# Side-chain swaps in a nanobody against Holliday junction resolvase

Target, Holliday junction resolvase: MSSRKGYRSELEAVHEYEKRGWTVYKPQKTSKFGTQDIFGMFDLIALSPDGSEIHFVQVKSNSTHGFLKKLKDWREKHKVKKVEWRLMVRLDARKHETKWRIYR

Starting binder, a 123-residue nanobody: QVQLQESGGGLVQAGGSLRLSCAASERSDRFLFVGWFRQAPGREREFLAQILWSGGRTYYAESVKDRTTISRDNAKNTVYLEMNNLNADDTGIYFCAAVYIPPRYPKYVNTYWGQGTQVTVSS

In silico complex, binder last:
Amino acid sequence: MSSRKGYRSELEAVHEYEKRGWTVYKPQKTSKFGTQDIFGMFDLIALSPDGSEIHFVQVKSNSTHGFLKKLKDWREKHKVKKVEWRLMVRLDARKHETKWRIYR
Amino acid sequence: QVQLQESGGGLVQAGGSLRLSCAASERSDRFLFVGWFRQAPGREREFLAQILWSGGRTYYAESVKDRTTISRDNAKNTVYLEMNNLNADDTGIYFCAAVYIPPRYPKYVNTYWGQGTQVTVSS
């Protein structure tokens, strides 16, 4: 869980957003404190091309790794118009038709 | 280093209003968002509102949107939170947070938190 071997999955998630014209930001990981997830939960902030919508995204590889309960609890407390709190799970393309499973 | 200082807290009567300020130590066209959270005793920190610095779009938690306004004054590098019709459940420590884009790393952000200001709502 604490492993960041999902770094490639994060970069691919960034790429997916950028292909659609979204602007993506990542937490700076330059110090002991600079590795903090956004709000303690998310790997990415993505802004829509016109800036009107925001996605806060946690990225996982292969499975949810238990994050779905945390996401559900967070969403119940933080419903915000035009803001989506998202889990993206990168799937093995050799085993699945889709590259991503998205929970929102 | 971005430092944030909240002010405007204190004792407020139920049904009253609060107006909090969050002053940043840096002039910053590099804020992505500045927002407000609160933490009631024994509970987790709760998102209230944020403002996207470019363009000034605002976002509110549904639970407080009807009585809450976030605004900014760019010249003073300050963000405000106004909340009306307060009740005892609004008691807590109110924090501002800034999501800041470093000058040399435009695809990255750092989050900075203020120390918080106490708001106590009495009946």
């Amino acid at each position: 869980m604490s492993s960041r071997k999902g770094y490639r999955s994060e970069l691919e998630a960034v790429h997916e957003y950028e292909k659609r014209g979204w602007t993506v930001y990542k937490p700076q990981k330059t110090s002991k404190f600079g590795t903090q997830d956004i709000f303690g939960m998310f790997d990415l902030i993505a802004l829509s091309p016109d800036g009107s919508e925001i996605h806060f995204v946690q990225v996982k590889s292969n499975s949810t790794h238990g994050f779905l309960k945390k996401l559900k609890d967070w969403r119940e407390k933080h419903k915000v118009k035009k803001v989506e709190w998202r889990l993206m799970v990168r799937l093995d393309a050799r085993k699945h038709e889709t590259k991503w499973r998205i929970y929102r | 280093q971005v430092q944030l200082q909240e002010s405007g807290g204190g004792l407020v009567q139920a049904g009253g209003s609060l107006r909090l300020s969050c002053a940043a130590s840096e002039r910053s066209d590099r804020f992505l968002f500045v927002g407000w959270f609160r933490q009631a005793p024994g509970r987790e920190r709760e998102f209230l509102a944020q403002i996207l610095w470019s363009g000034g779009r605002t976002y509110y938690a549904e639970s407080v949107k009807d009585r809450t306004t976030i605004s900014r004054d760019n010249a003073k590098n300050t963000v405000y939170l106004e909340m009306n019709n307060l009740n005892a459940d609004d008691t807590g420590i109110y924090f501002c947070a800034a999501v800041y884009i470093p000058p040399r790393y435009p695809k990255y952000v750092n989050t900075y938190w203020g120390q918080g200001t106490q708001v106590t709502v009495s009946s």

The site on the target includes a strand from T23 to K26, the loop after it carrying Q28, and a hydrophobic surface around F39, I45 and I54. It continues past helix residues W74 and K77 into the loop from H78 to K82. The nanobody's CDR3 runs along the strand, CDR1 rests on Y25 and the hydrophobic surface, CDR2 lies near G51 and S52, and the framework reaches H78.

All structures and binding effects described here are computed, and none has been measured. Each step makes a swap in the binder and is compared with the parent, the best design up to that point. Numbering is sequential along each chain and follows no antibody scheme.

## Around the Y25 strand

Step 1, L32I in CDR1, is predicted to impair binding. The parent's leucine packs against target Y25 and I45, whereas the variant cannot be placed with confidence. Isoleucine is just as large and hydrophobic but branches closer to the backbone, so shape probably matters here. The starting design remains the parent.

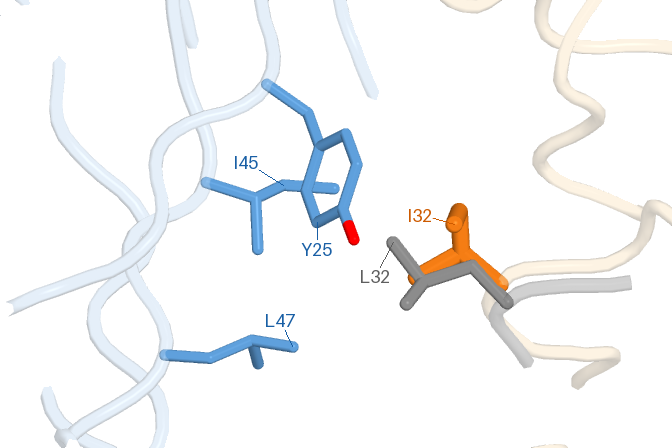
L32I beside target Y25, I45 and L47, with the old side chain gray, the new one orange and target residues blue. Here and below, any dashes link polar atoms that lie close in one sampled model; some don't hold up in repeat predictions, and the text doesn't count them.

K107W in CDR3, step 2, is expected to hurt badly. The lysine forms a salt bridge with target E18 while its backbone hydrogen-bonds to that of target K26. No reliable pose emerges with tryptophan, which may suffer from both its lack of charge and its bulk.

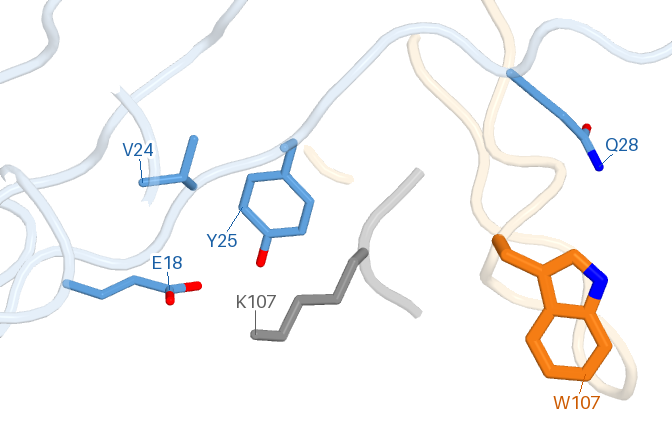
K107W laid onto the parent's pose, near target E18, V24, Y25 and Q28.

Step 3 tries P106W, and by the model the variant is far less likely to bind. The proline only grazes target Y25, so lost contact hardly explains why the pose becomes uncertain. Proline restricts the backbone, and it may hold CDR3 in the shape needed to meet the strand.

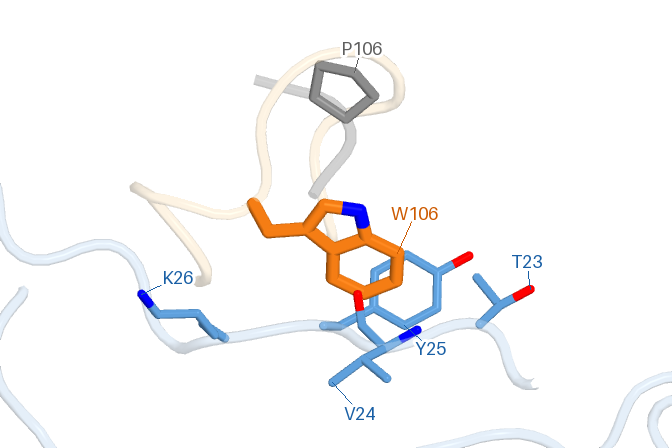
P106W laid onto the parent's pose, near target T23 through K26.

With Y108T in step 4, the design is expected to be a much weaker binder. The tyrosine lies against target K26 and Q28, whose long side chains offer a ring some surface to rest on. Threonine is probably too short to cover them, and the model settles on no dependable arrangement.

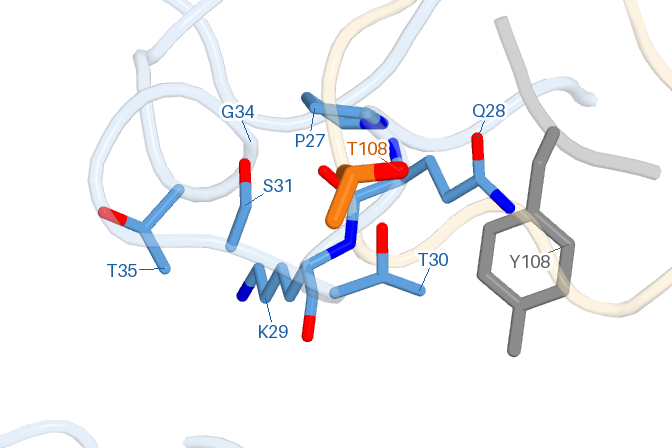
Y108T laid onto the parent's pose, near target P27 through S31, G34 and T35.

Step 5, I101W, is predicted to impair binding severely. This CDR3 isoleucine packs on target Y25, and the tryptophan variant has no trustworthy pose. Binder L32 and V109 share the same target ring, which may leave little room for a larger neighbor.

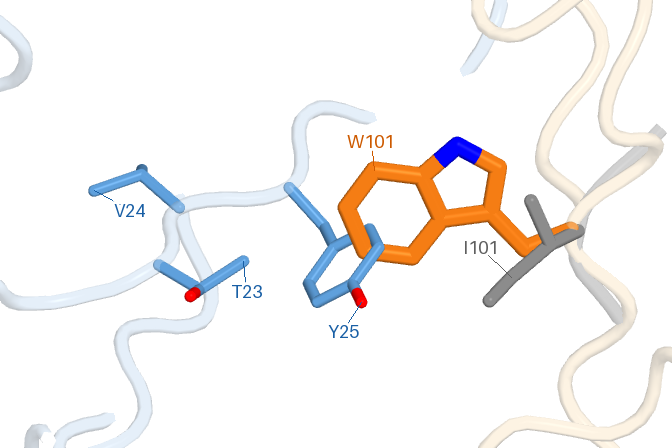
I101W laid onto the parent's pose, near target T23, V24 and Y25.

K107D, in step 6, makes the design much less likely to bind, by the model. It would put a short acid where lysine pairs with target E18, itself an acid. The variant's placement is uncertain, so repulsion is an inference, but tryptophan and aspartate both remove the positive charge.

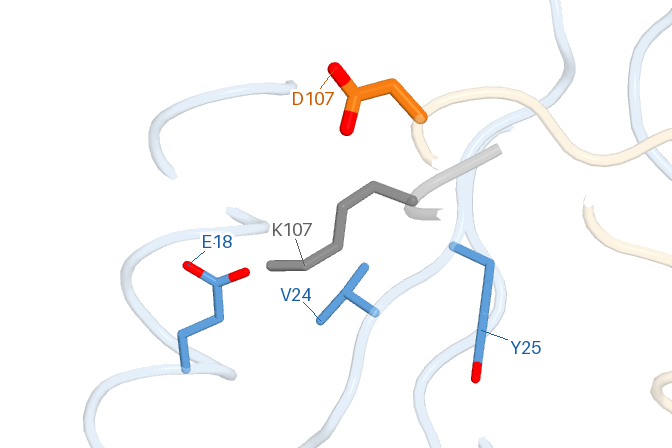
K107D laid onto the parent's pose, near target E18, V24 and Y25.

In step 7, L32W is expected to hurt a great deal. Leucine's fit against target Y25 and I45 gives way to a complex the model cannot resolve. Taken with isoleucine, this suggests that a hydrophobic side chain must also have suitable dimensions to serve here.

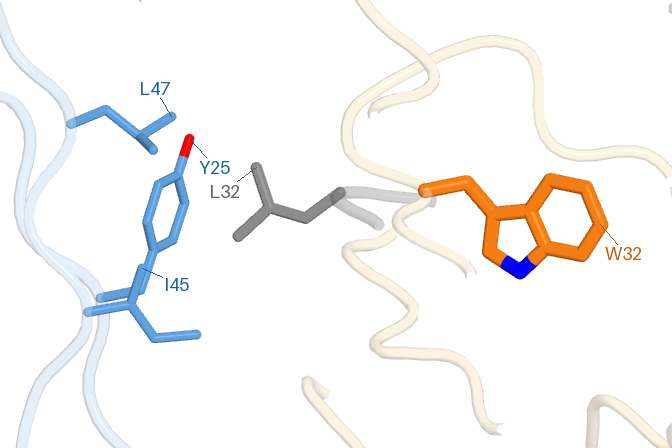
L32W laid onto the parent's pose, near target Y25, I45 and L47.

## CDR2 beside G51 and K82

Step 8, Y59W, is predicted to leave binding about the same. The tyrosine hydrogen-bonds to the backbone of target G51 and packs on target I54, K82 and V83. Tryptophan keeps that packing, adds target V80 and bonds to the backbone of target K81 instead. This spot appears to accept either ring with a hydrogen-bond donor. With no clear gain, the parent keeps tyrosine.

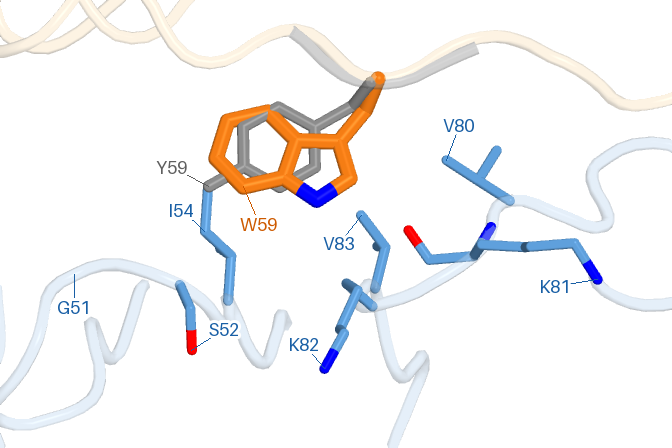
Y59W among target G51, S52, I54 and V80 through V83.

## CDR3 along K26 and Q28

Y108D, step 9, is expected to give a far weaker binder. An acid might seem a natural partner for target K26, but the parent's contact with K26 and Q28 is one of packing. Aspartate, like threonine, lacks the ring's broad face, which may be why no convincing pose forms.

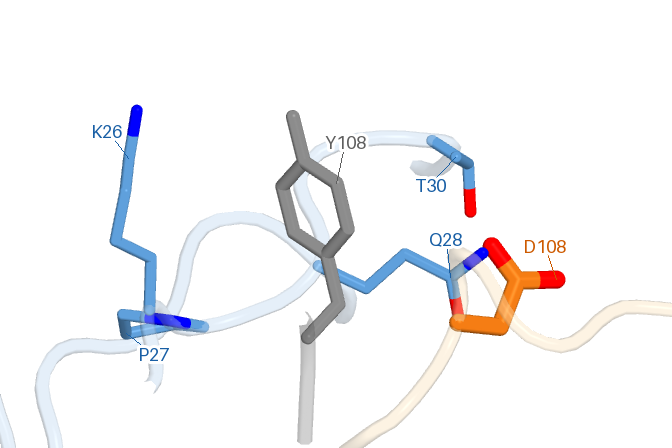
Y108D laid onto the parent's pose, near target K26, P27, Q28 and T30.

For V109W in step 10, the prediction is sharply impaired binding. The valine packs on target Y25, and its main chain hydrogen-bonds to the main chain of target K26 and Q28. Such pairing holds the chains close together. Tryptophan plausibly pushes them apart, although the variant's structure is too uncertain to show it.

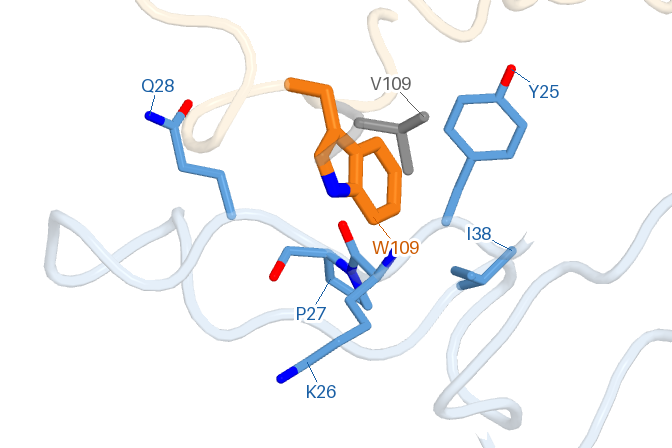
V109W laid onto the parent's pose, near target Y25 through Q28 and I38.

Step 11, Y105F, is expected neither to help nor to hurt appreciably. Both rings only brush target Q28, so the hydroxyl seems to contribute little at this edge of the interface. The swap is not carried forward.

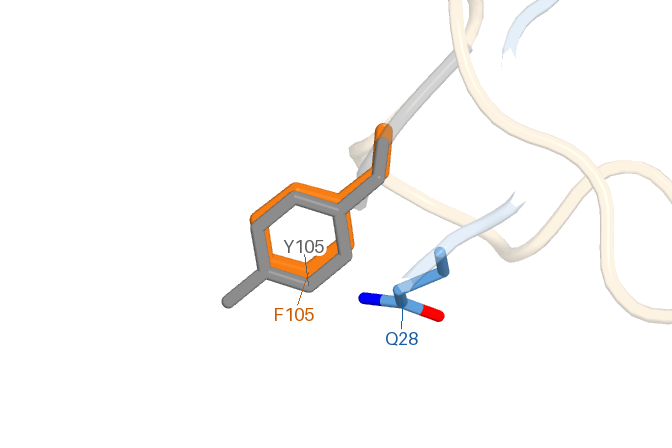
Y105F beside target Q28.

N110R, in step 12, leaves the design far less likely to bind, by the model. The asparagine packs against target Q28 and hydrogen-bonds to it, while the arginine variant finds no secure position. A short neutral amide may suit this spot better than a long cation, particularly with target K26 and K29 in the same stretch.

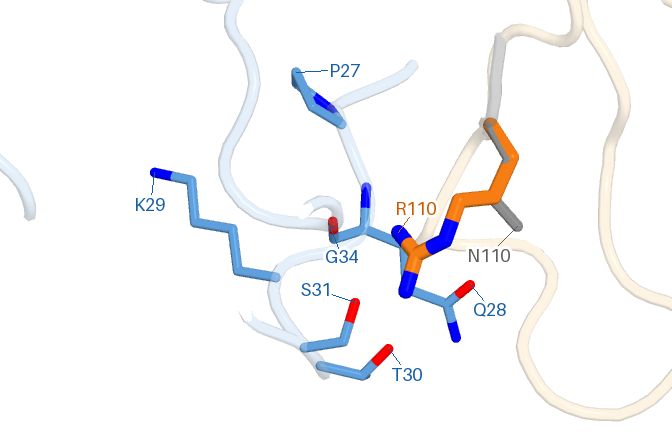
N110R laid onto the parent's pose, near target P27 through S31 and G34.

Step 13, Y108S, is predicted to impair binding heavily. Serine offers a hydroxyl but no ring to lay against target K26 and Q28, and the pose is undetermined. Threonine, aspartate and serine all point to a need for size or aromatic surface, though they cannot separate the two.

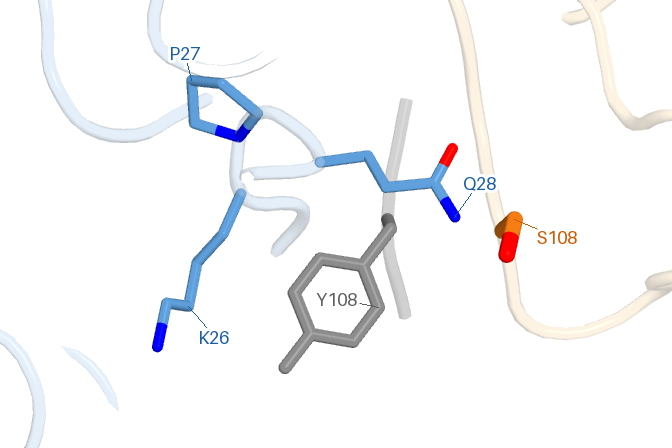
Y108S laid onto the parent's pose, near target K26, P27 and Q28.

## The Y25 strand and the hydrophobic surface

L32H in step 14 is expected to be a much weaker binder. It puts a polar ring where leucine meets target Y25 and I45, and the resulting complex is poorly defined. Isoleucine, tryptophan and histidine differ widely, so the simplest reading is that leucine's particular nonpolar shape fits here.

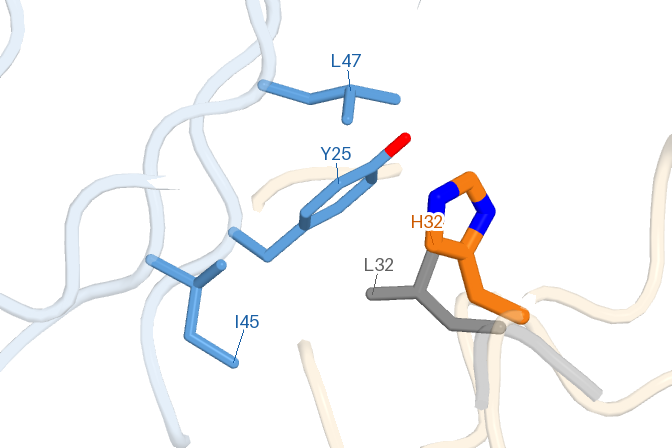
L32H beside target Y25, I45 and L47.

Step 15, K107I, is expected to hurt considerably. Isoleucine could in principle keep the backbone bond to target K26, but it cannot form the salt bridge with target E18. As with tryptophan and aspartate, the model gives no firm placement, consistent with a preference for a long, positive side chain.

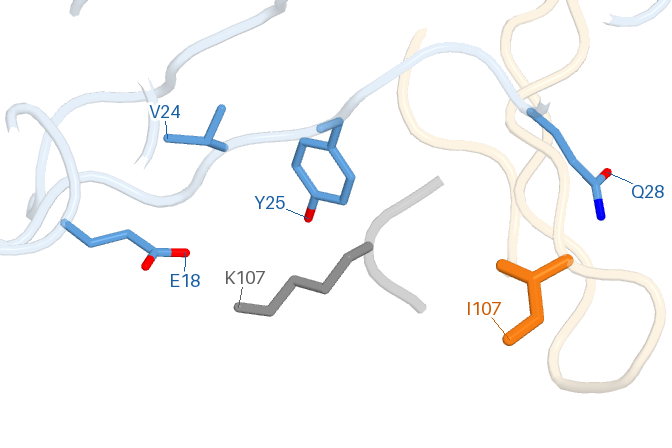
K107I laid onto the parent's pose, near target E18, V24, Y25 and Q28.

K107R, step 16, is predicted to improve binding. Arginine retains the salt bridge with target E18 and the backbone bond to target K26, and it also packs against K26. Unlike the other replacements here, it preserves lysine's reach and charge, and its flat guanidinium group offers extra surface.

Contacts shift elsewhere too, and may share in the gain. Binder F33 leaves target I54 for target F39 and F56, binder F37 picks up target I38, and binder N110 stops packing on target Q28. The K107R design becomes the parent.

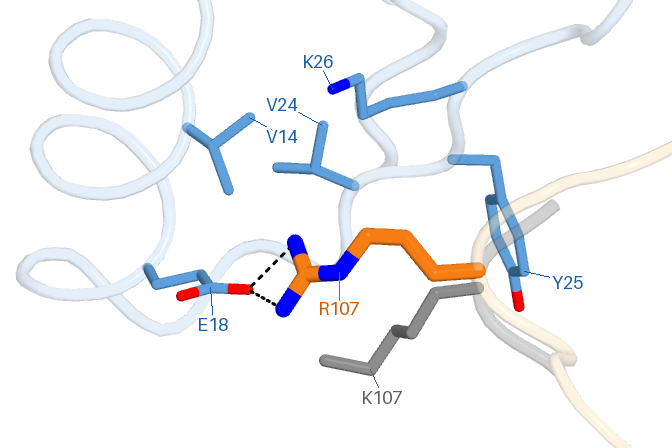
K107R among target V14, E18, V24, Y25 and K26.

With F33L in CDR1, step 17, the design is far more likely to bind, by the model. The parent's phenylalanine packs on target F39, I45 and F56, while leucine keeps only F39. The local contacts therefore do not explain the gain.

Elsewhere, binder L32 gains packing on target I45, and framework residues F37 and F47 reach target W74 and W85, respectively. Packing is lost between binder F37 and target I38, binder R107 and target K26, and binder V109 and target P27. The smaller side chain may let the framework's rings settle better against the target's. The new parent carries F33L/K107R.

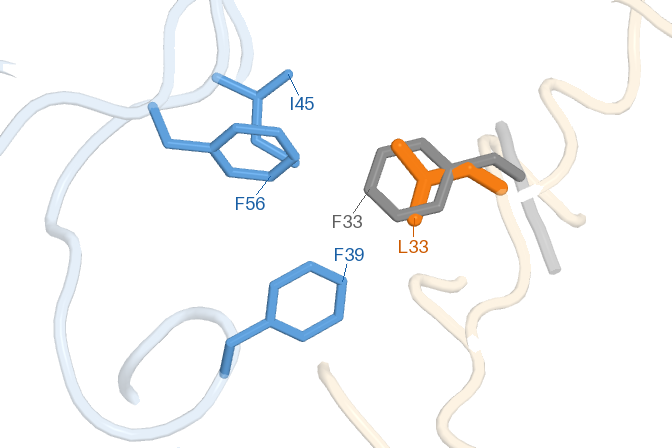
F33L beside target F39, I45 and F56.

## The Q28 and S52 loops

Step 18 applies Y108D to this parent, and it is predicted to impair binding severely. The tyrosine still packs on target K26 and Q28, and with aspartate there is again no credible pose. The two retained swaps do not appear to make the ring dispensable.

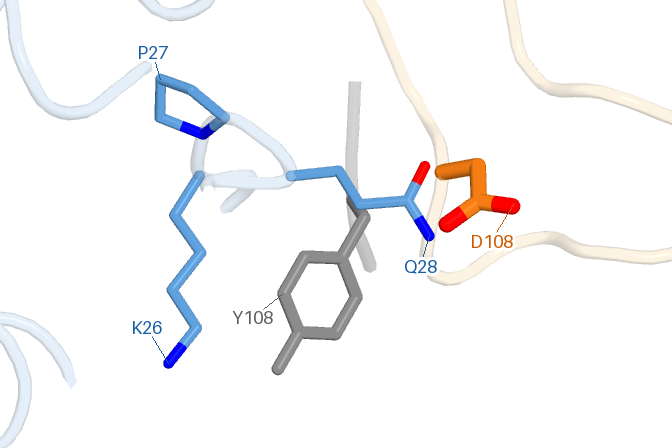
Y108D laid onto the parent's pose, near target K26, P27 and Q28.

R57I in CDR2, step 19, is expected to hurt greatly. The parent's arginine rests against target S52. In the variant the nanobody binds in a different modelled pose, with isoleucine against target F39, W74, H78, V80 and W85. These contacts belong to another arrangement and do not add to the parent's interface. A hydrophobic residue here may favor that competing placement over the polar loop. The parent keeps arginine.

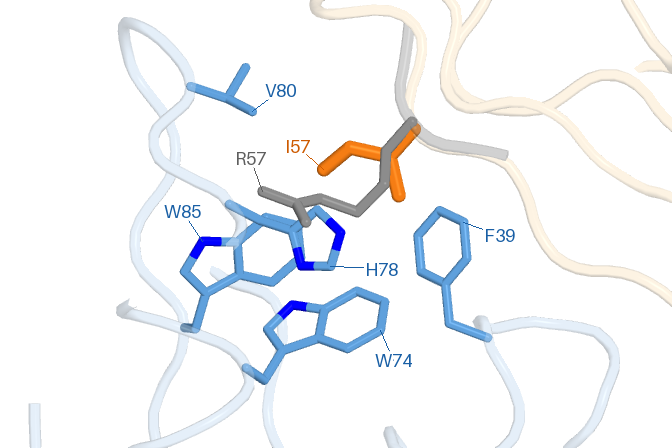
R57I near target F39, W74, H78, V80 and W85, with the old binder laid onto the new pose.

## The whole interface

The best design is F33L/K107R. It is predicted to bind far better than the starting nanobody, and its interface is modelled with confidence.

Final sequence: QVQLQESGGGLVQAGGSLRLSCAASERSDRFLLVGWFRQAPGREREFLAQILWSGGRTYYAESVKDRTTISRDNAKNTVYLEMNNLNADDTGIYFCAAVYIPPRYPRYVNTYWGQGTQVTVSS

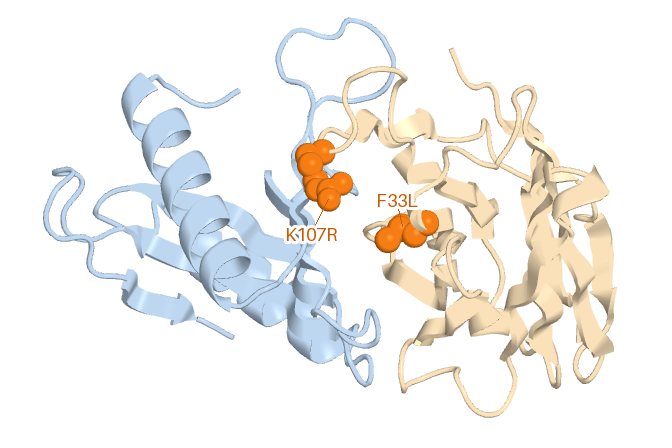
The final complex, with the target pale blue, the binder pale orange and the side chains that differ from the start as orange spheres.

Along the target's strand, the predictions favor a CDR3 that pairs backbone to backbone with K26 and Q28 through binder R107 and V109. That segment does best with proline at 106, tyrosine at 108, compact valine at 109 and asparagine at 110. Position 107 favors a long cation, arginine over lysine. In the final model, however, R107 packs on target T23 and the salt bridge to E18 is absent, so that pairing may not be the whole reason.

On the hydrophobic surface, the predictions favor moderate aliphatic side chains: binder L32 and I101 on target Y25, and binder L33 on target F39. Framework F37 and F47, which were not varied, cover the area around target F39, W74 and W85. Binder position 59 takes tyrosine or tryptophan, position 105 takes tyrosine or phenylalanine, and position 57 does better with arginine than isoleucine.

The changes to avoid, by these predictions, are tryptophan at binder positions 32, 101, 106, 107 and 109, isoleucine or histidine at 32, small polar residues at 108, loss of the positive charge at 107, and arginine at 110. Against this target, a side chain that fits its place appears to count for more than a larger one.